The target in this talk was a bacterial DUF4258 domain-containing protein, and the sequence used may be just one domain of it. The binder was a nanobody, a single antibody domain that reaches its target mostly through three loops, CDR1, CDR2 and CDR3. Residues in both chains are numbered sequentially along the sequences shown.

Target sequence: MAEQKELNRVKLIISEDTRHLMEKRHILDEDIQRVINYAEATGSKLLIRHTGHYLAYHRPVSVTYWVEYLPRDDGFMVYNTYSHRMEINEEVKE

Starting nanobody, the first template: QVQLVESGGGLVQPGRSLRLSCAASGYPIDDLLMAWYRQAPGKQRELVASIVTERLTEYADSVKGRFTISRDNGKNTVYLQMNSLKPEDTAVYYCNVPMYDYWGQGTQVTVSS

The predicted pose of the binder on its target:
């Protein structure tokens, strides 16, 4: 509920090619919104000097999502995204 | 155009160590997410380790504490130090740039008595 309202504030600008990549990699808008929201809130993002784009990541549950993006006046331009799941040996206690 | 060339694989006994290298050419790997994957026969390719900075690394639980990923941007190279090798580590190891889907040819690691 509160999370979805926060994610809705992260407006994504996604090209058709990037949409196709997201489908291939099984990455949803919400996954990208979580990464960008976290990166912008904490400042935890890197600069890719060759492109001038930011690279950010976030692991909200068990999948780590990576997003290459750039802030715009009316949202966030998404250039690339990737995800991976590390092997989980045990659940979090408590 | 990026080329990734892995090296350092081989046949070793359990408990021994190997150091894999991934030399990149055609593009600087500075600031990029770099990864090692591995694939054993009949199994899916799996992420082993990833690195962006020396302070921003991730490892599969099965290799944590035994493997160390590192990079030398001056040599445009990524390394995987593999200690305490087990037969379960037997696989072809691939260097890759995950965001851009660039893959090397792979290097075979075989851990066997």
């Amino acid at each position: 509920m509160a999370e979805q309202k926060e994610l809705n504030r992260v407006k994504l600008i996604i090209s058709e090619d990037t949409r196709h990549l997201m489908e291939k990699r099984h990455i949803l808008d919400e996954d990208i919104q979580r990464v960008i929201n976290y990166a912008e809130a904490t400042g935890s993002k890197l600069l890719i000097r060759h492109t001038g784009h930011y690279l950010a990541y976030h692991r909200p549950v068990s999948v780590t999502y990576w997003v290459e993006y750039l802030p715009r006046d009316d949202g966030f331009m998404v250039y690339n995204t990737y995800s991976h799941r590390m092997e989980i040996n045990e659940e979090v206690k408590e | 155009q990026v080329q990734l060339v892995e090296s350092g694989g081989g046949l070793v006994q359990p408990g021994r160590s190997l150091r894999l290298s991934c030399a990149a050419s055609g593009y600087p790997i500075d600031d990029l997410l770099m990864a090692w994957y591995r694939q054993a026969p009949g199994k899916q390719r799996e992420l082993v380790a990833s690195i962006v900075t020396e302070r921003l690394t991730e490892y599969a639980d099965s290799v944590k504490g035994r493997f160390t990923i590192s990079r030398d941007n001056g040599k445009n190279t990524v390394y995987l130090q593999m200690n305490s090798l087990k037969p379960e580590d037997t696989a072809v190891y691939y260097c890759n740039v995950p965001m851009y889907d660039y893959w090397g040819q792979g290097t075979q690691v075989t851990v066997s008595s």

The site lay mainly on the target's strands, with nearby loops and one helix residue, Arg25, at its edge. The strands offered a largely apolar and aromatic surface: Leu46, Leu47, Ile48, Leu55, Tyr57, Trp66, Val67 and Tyr82, with the more polar Glu68, Asn80, Thr81 and His84 among them. Arg49 and His50 sat in one loop, and the stretch from Met86 to Glu90 mixed apolar and acidic side chains. In the starting complex, CDR1 of the binder lay near Ile48, Arg49 and His50, CDR2 near Leu46, Tyr57, His84 and Met86, and Met99 in CDR3 reached across Leu55, Trp66 and their neighbors.

All the structures and binding outcomes here were computed, not measured, so treat them as a model's forecasts rather than as laboratory results. At each step one mutation was tried on the template, the best design so far, and was kept only if the prediction improved.

The first step was Tyr59Phe, near the end of CDR2. Tyr59 only grazed the target's Met86. Phe59 was a better predicted binder, so it entered the template. The new ring still only grazed Met86, and the mutation amounted to losing one hydroxyl group. Perhaps a less polar side chain suited this spot, but the contacts did not explain the gain.

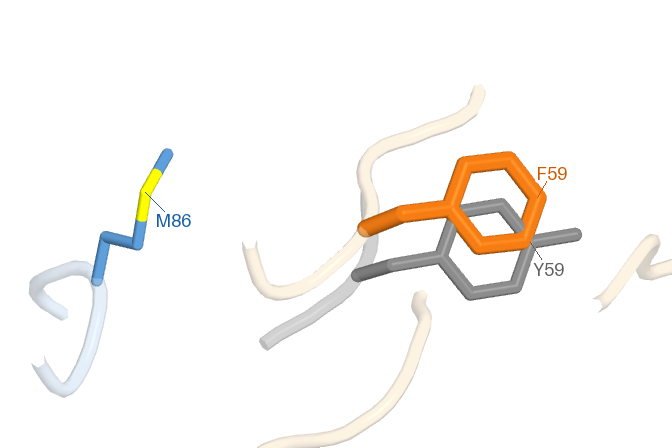
Tyr59Phe beside the target's Met86, with the old side chain in gray, the new one in orange and the target in blue. Only one of the repeated predictions is pictured each time, with dashes for its possible hydrogen bonds; the description keeps to bonds found in a majority of the models.

The next step moved to CDR1 with Leu32Met. Leu32 packed against the target's Ile48, one apolar side chain against another. The predicted effect was negative, and Leu32 stayed. Met32 made no lasting contact with the target, although elsewhere the binder's Glu58 now packed on Met86 and its Tyr100 hydrogen-bonded to Glu68. The likely reason is the lost apolar contact with Ile48, which those gains did not offset.

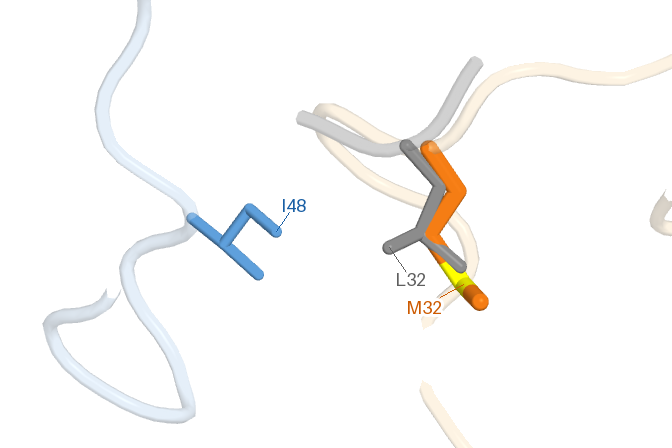
Leu32Met in CDR1, shown with the target's Ile48.

Then came Glu58Met in CDR2. In the template, Glu58 held a hydrogen bond to the target's His84. The calculation favored the mutation, and Met58 joined Phe59 in the template. The new side chain gave up the hydrogen bond but packed on Trp66, His84, Met86 and Ile88, while the binder's Met99 gained a contact with Leu55. An apolar side chain probably suited this mostly apolar group better than a charged one did.

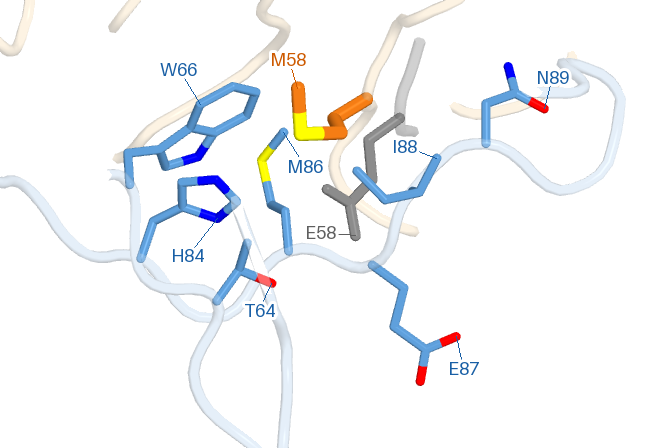
Glu58Met in CDR2, shown among target residues including Trp66, His84, Met86 and Ile88.

Asp30Asn, in CDR1, followed. It removed a negative charge from a residue that lightly touched the target's Ile48 and Arg49. Predicted affinity was essentially unchanged, so the template kept Asp30. Asn30 still brushed Arg49 but no longer reached Ile48. With so loose a contact, the charge at this position probably contributed little.

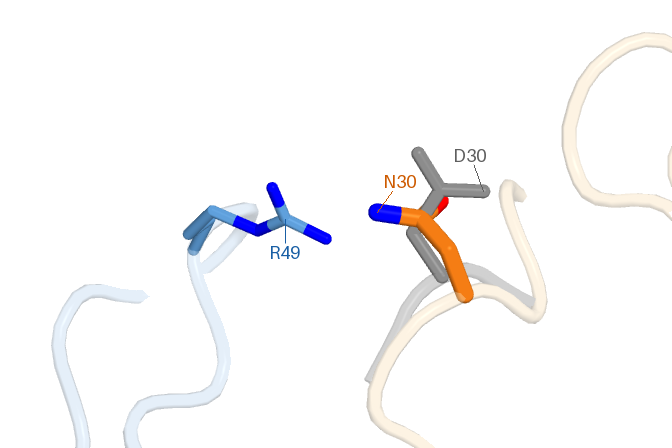
Asp30Asn in CDR1, shown with the target's Arg49.

Leu33Thr was the next mutation, also in CDR1. Leu33 packed on the target's Trp66 and Tyr82, in the aromatic part of the site. The mutation was strongly disfavored by the calculation, and Leu33 was retained. Thr33 merely skimmed Leu55 and Tyr82. Around it, Asp31 lost its packing on Leu47, Leu32 its packing on Ile48, and Tyr37 its hydrogen bond to Tyr82; Asp31 did gain a hydrogen bond to the backbone of His50. Threonine is smaller and more polar than leucine, so it probably covered the aromatic surface less well.

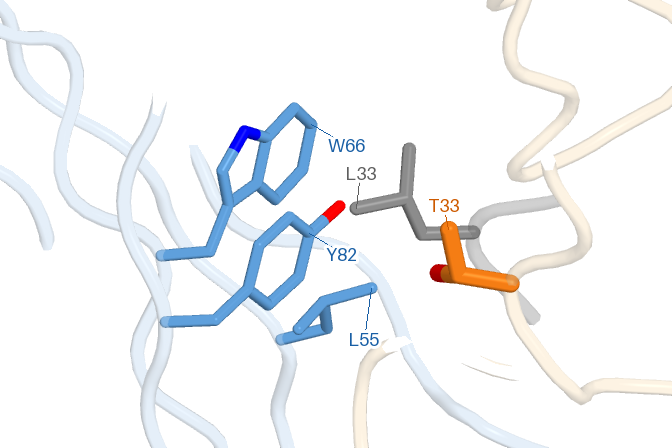
Leu33Thr in CDR1, shown with the target's Leu55, Trp66 and Tyr82.

In CDR3, the step was Pro98Glu. Pro98 did two things: its backbone hydrogen-bonded to the target's Arg25, and its ring packed on Tyr82. Glu98 was predicted to bind far worse, and the proline stayed. The glutamate still packed on Tyr82, but the backbone hydrogen bond to Arg25 was gone, and no salt bridge with that arginine took its place. Losing the backbone bond is a plausible cause of the drop.

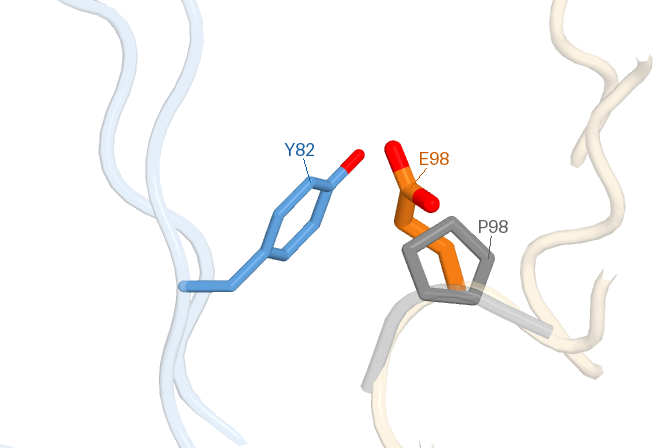
Pro98Glu in CDR3, shown with the target's Tyr82.

Leu32Met then returned, this time on a template that carried Met58 as well as Phe59. Leu32 was still packed on the target's Ile48. Once more the methionine was a poorer predicted binder, and the template did not change. Met32 left Ile48 and just grazed His50. Asp31 lost its packing on Leu47 and Met99 its packing on Leu55, while Asp101 gained a salt bridge with the target's Lys24. In both settings methionine lost the contact with Ile48, which may be what leucine's shape secured.

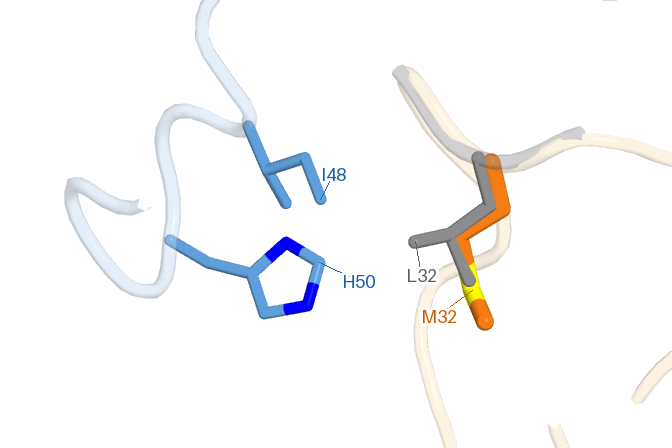
Leu32Met in CDR1 on the later template, shown with the target's Ile48 and His50.

Ser50Leu came next, in CDR2. Ser50 was small and polar and had no lasting contact with the target. The predicted effect was positive, and Leu50 was carried forward with Phe59 and Met58. The leucine packed on Tyr82, His84 and Met86. Met58 also gained a contact with Glu87, while Met99 lost one with Tyr82. A larger, apolar side chain probably made use of a surface that serine had left untouched.

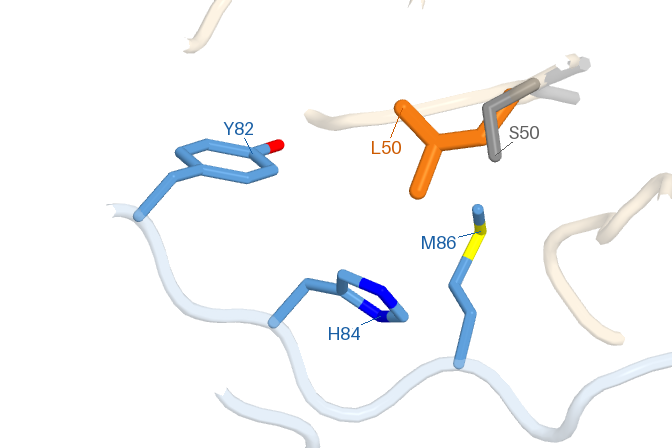
Ser50Leu in CDR2, shown with the target's Tyr82, His84 and Met86.

The following step, Asp31Lys, reversed a charge in CDR1. Asp31 formed a salt bridge with the target's Arg49, hydrogen-bonded to that residue's backbone through its side chain, and packed on Leu47 and Ile48. Predicted affinity was far lower, and Asp31 stayed. Lys31 only skimmed Leu47, Ile48 and Leu55. Leu32 lost Ile48 and Leu50 lost Tyr82, though Met99 regained Tyr82. A positive charge near Arg49 would be expected to repel it, where the aspartate had attracted it.

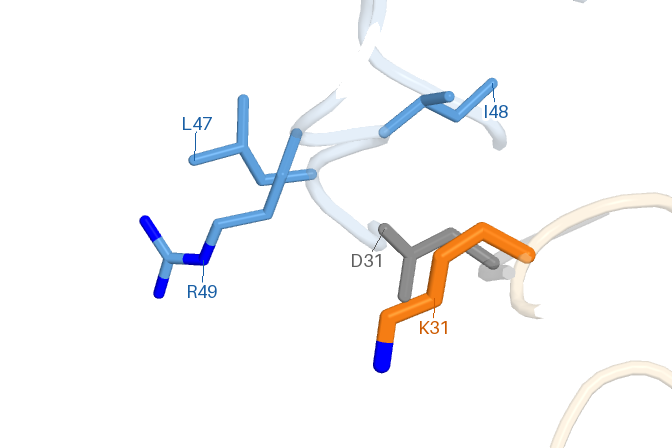
Asp31Lys in CDR1, shown with the target's Leu47, Ile48 and Arg49.

Position 50 was then tested again with Leu50Lys. The leucine packed on the target's Tyr82, His84 and Met86. The lysine was predicted to bind much worse, and Leu50 was kept. The model could not place this variant on the target with confidence, so there were no new contacts to interpret. One likely factor is that a charged side chain replaced an apolar one against a largely apolar and aromatic patch.

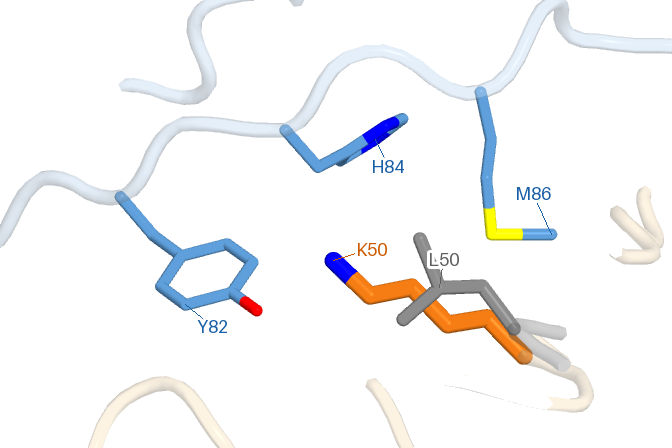
Leu50Lys in CDR2, shown with the target's Tyr82, His84 and Met86.

Asp101Ser took the talk back to CDR3. Asp101 formed a salt bridge with the target's Arg25. The calculation saw no real difference between the two residues, and the template kept the aspartate. Ser101 replaced the salt bridge with a hydrogen bond to the same arginine. That polar contact may have been enough to make up for the lost charge.

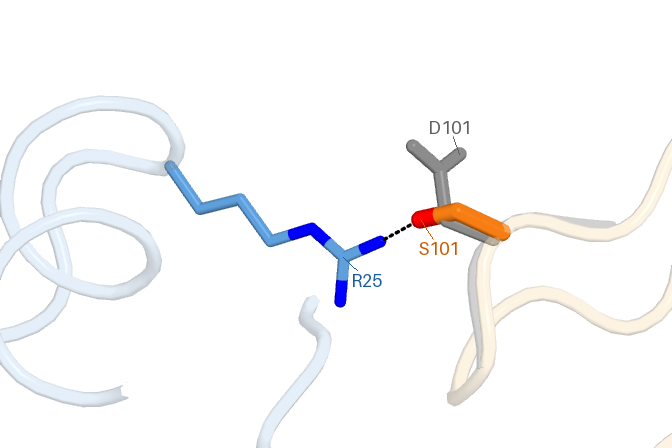
Asp101Ser in CDR3, shown with the target's Arg25.

Pro28Asn, in CDR1, was the step after that. Pro28 packed on the target's His50. The mutation was predicted to be neutral, and Pro28 remained. Asn28 packed on His50 too. Nearby contacts were reshuffled: Tyr27 lost His50 and Asp31 lost Leu47, while Asp31 packed on Arg49 and Met99 on Tyr82. Since both side chains kept the contact with His50, the position probably did not depend on proline.

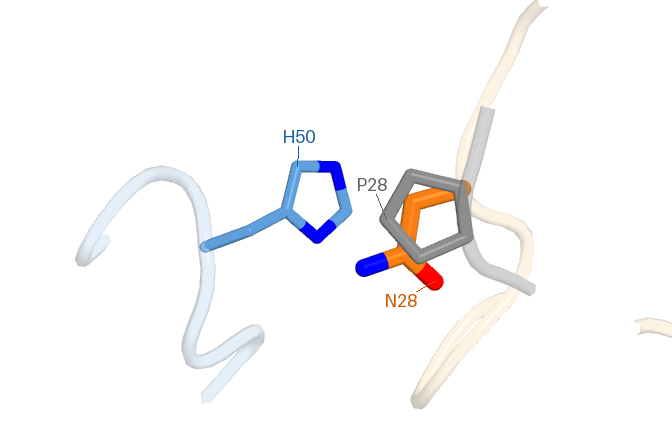
Pro28Asn in CDR1, shown with the target's His50.

At Pro98Ile, the CDR3 proline was replaced by an apolar residue. As before, Pro98 packed on the target's Tyr82 and its backbone hydrogen-bonded to Arg25. Ile98 was a much poorer predicted binder, so the template stood. It kept the packing on Tyr82 but not the backbone hydrogen bond. Asp31 also lost Leu47, Leu32 lost Ile48, and Leu33 lost Tyr82. Glutamate and isoleucine differ greatly in polarity, yet both lost the bond to Arg25, which makes that bond a reasonable suspect.

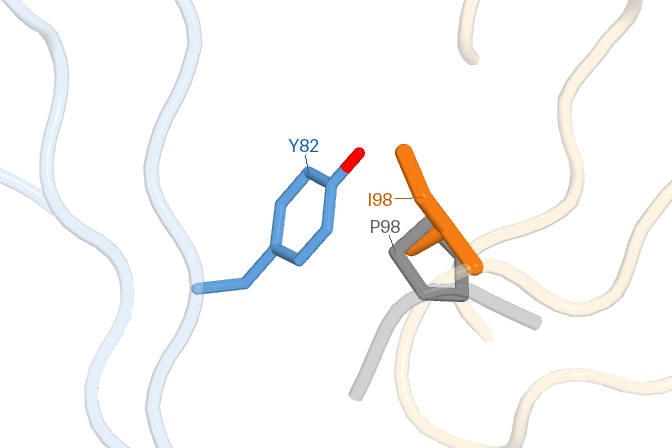
Pro98Ile in CDR3, shown with the target's Tyr82.

Leu33Phe then placed an aromatic ring where Leu33 packed on the target's Trp66 and Tyr82. The calculation disfavored it heavily, and the leucine stayed. Phe33 packed on the same two residues, but neighboring Asp31 lost its packing on Leu47 and Ile48 and its hydrogen bond to the backbone of Arg49. The bulkier ring may have disturbed the rest of CDR1.

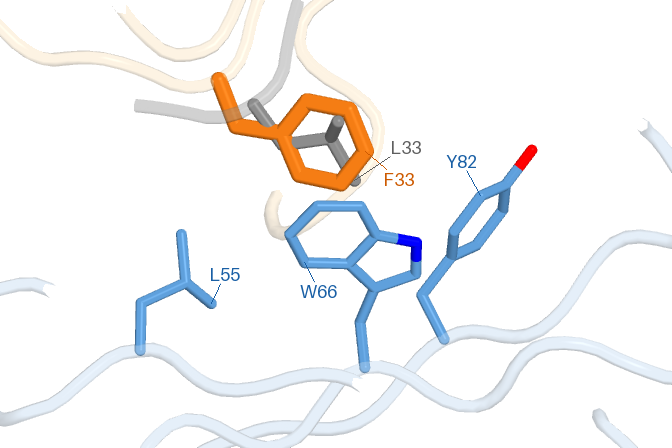
Leu33Phe in CDR1, shown with the target's Leu55, Trp66 and Tyr82.

A similar exchange followed in CDR2: Leu50Phe. Leu50 was packed on the target's Tyr82, His84 and Met86. The predicted effect was strongly negative, and Leu50 held its place. Phe50 touched the same three residues, so its own contacts did not explain the result. Elsewhere, Leu33 lost Tyr82, and Met99 lost Val67 and Glu68. The larger ring may have fitted only at its neighbors' expense.

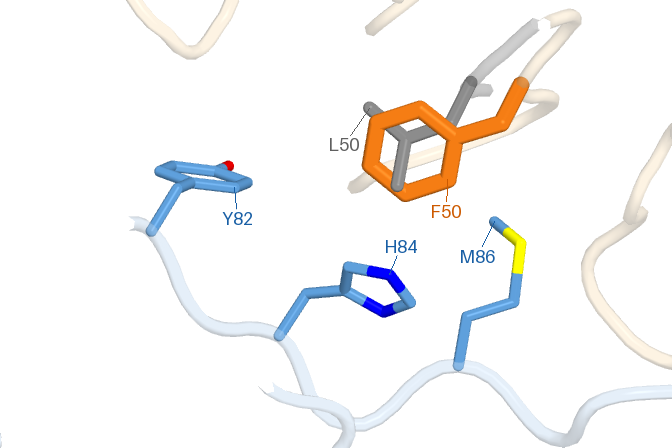
Leu50Phe in CDR2, shown with the target's Tyr82, His84 and Met86.

Met99Val shortened the most widely connected side chain in CDR3. Met99 packed on the target's Leu55, Trp66, Val67, Glu68, Asn80 and Thr81. Predicted affinity fell sharply, and the methionine remained. Val99 packed only on Glu68 and Asn80, with its backbone hydrogen-bonded to Asn80. Valine was probably too short to cover the same apolar surface.

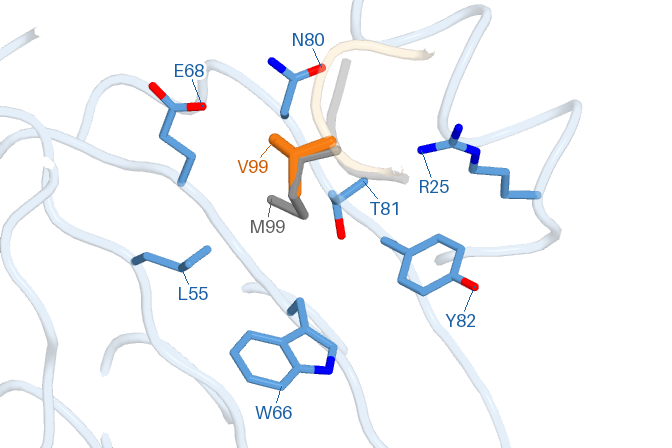
Met99Val in CDR3, shown among target residues including Leu55, Trp66, Glu68, Asn80 and Thr81.

Tyr27Gln, at the start of CDR1, replaced an aromatic ring that packed on the target's His50. The prediction was level with the template, which therefore kept Tyr27. Gln27 just brushed His50, while Met99 gained a contact with Tyr82. The tyrosine's packing was probably not essential here.

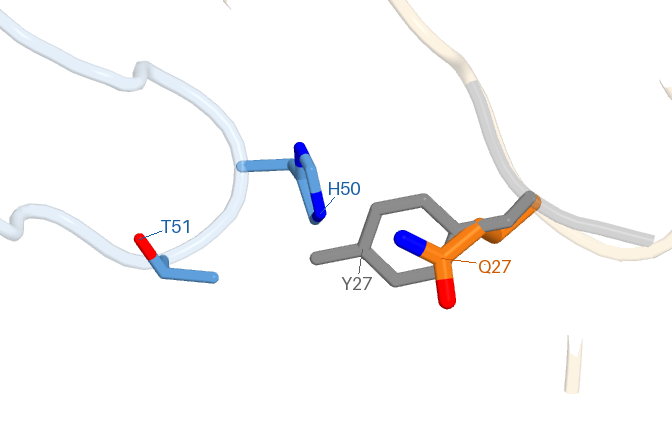
Tyr27Gln in CDR1, shown with the target's His50 and Thr51.

That was the last step. The overall best design was the starting nanobody with Tyr59Phe + Glu58Met + Ser50Leu, and it was a far better predicted binder than the start.

Final nanobody: QVQLVESGGGLVQPGRSLRLSCAASGYPIDDLLMAWYRQAPGKQRELVALIVTERLTMFADSVKGRFTISRDNGKNTVYLQMNSLKPEDTAVYYCNVPMYDYWGQGTQVTVSS

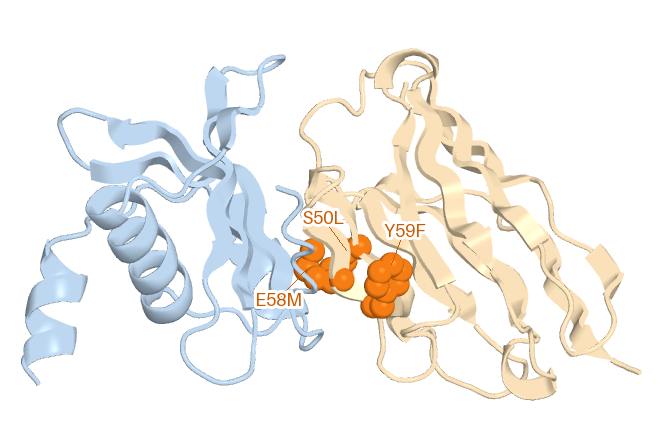
The whole final complex, with the target in pale blue, the binder in pale orange and the side chains that differ from the start as orange spheres.

What, then, did this target want from a binder? In CDR1, the predictions favored leucine at position 33, against Trp66 and Tyr82: threonine covered too little, and phenylalanine did no better despite keeping both contacts. They also favored leucine at 32, beside Ile48, over methionine, and an acidic residue at 31, facing Arg49, over lysine. Positions 27, 28 and 30 tolerated the changes tried, so they looked like places to adjust other properties.

In CDR2, the predictions favored apolar side chains at 50 and 58, near His84 and Met86. Size mattered as well as polarity: at 50, leucine surpassed serine, lysine and phenylalanine. Phenylalanine at 59 also helped, for reasons the contacts left open.

In CDR3, the predictions favored a long, apolar methionine at 99, spread over the strands, and proline at 98, whose backbone bonded to Arg25. Position 101 accepted either aspartate or serine, both of which made a polar contact with that arginine.

The things to avoid were a positive charge near Arg49 or in the patch around Tyr82, His84 and Met86, a shortened side chain at 99, and extra bulk at 33 or 50. Keeping a contact was no guarantee of a good prediction, as both phenylalanine swaps at those two positions showed.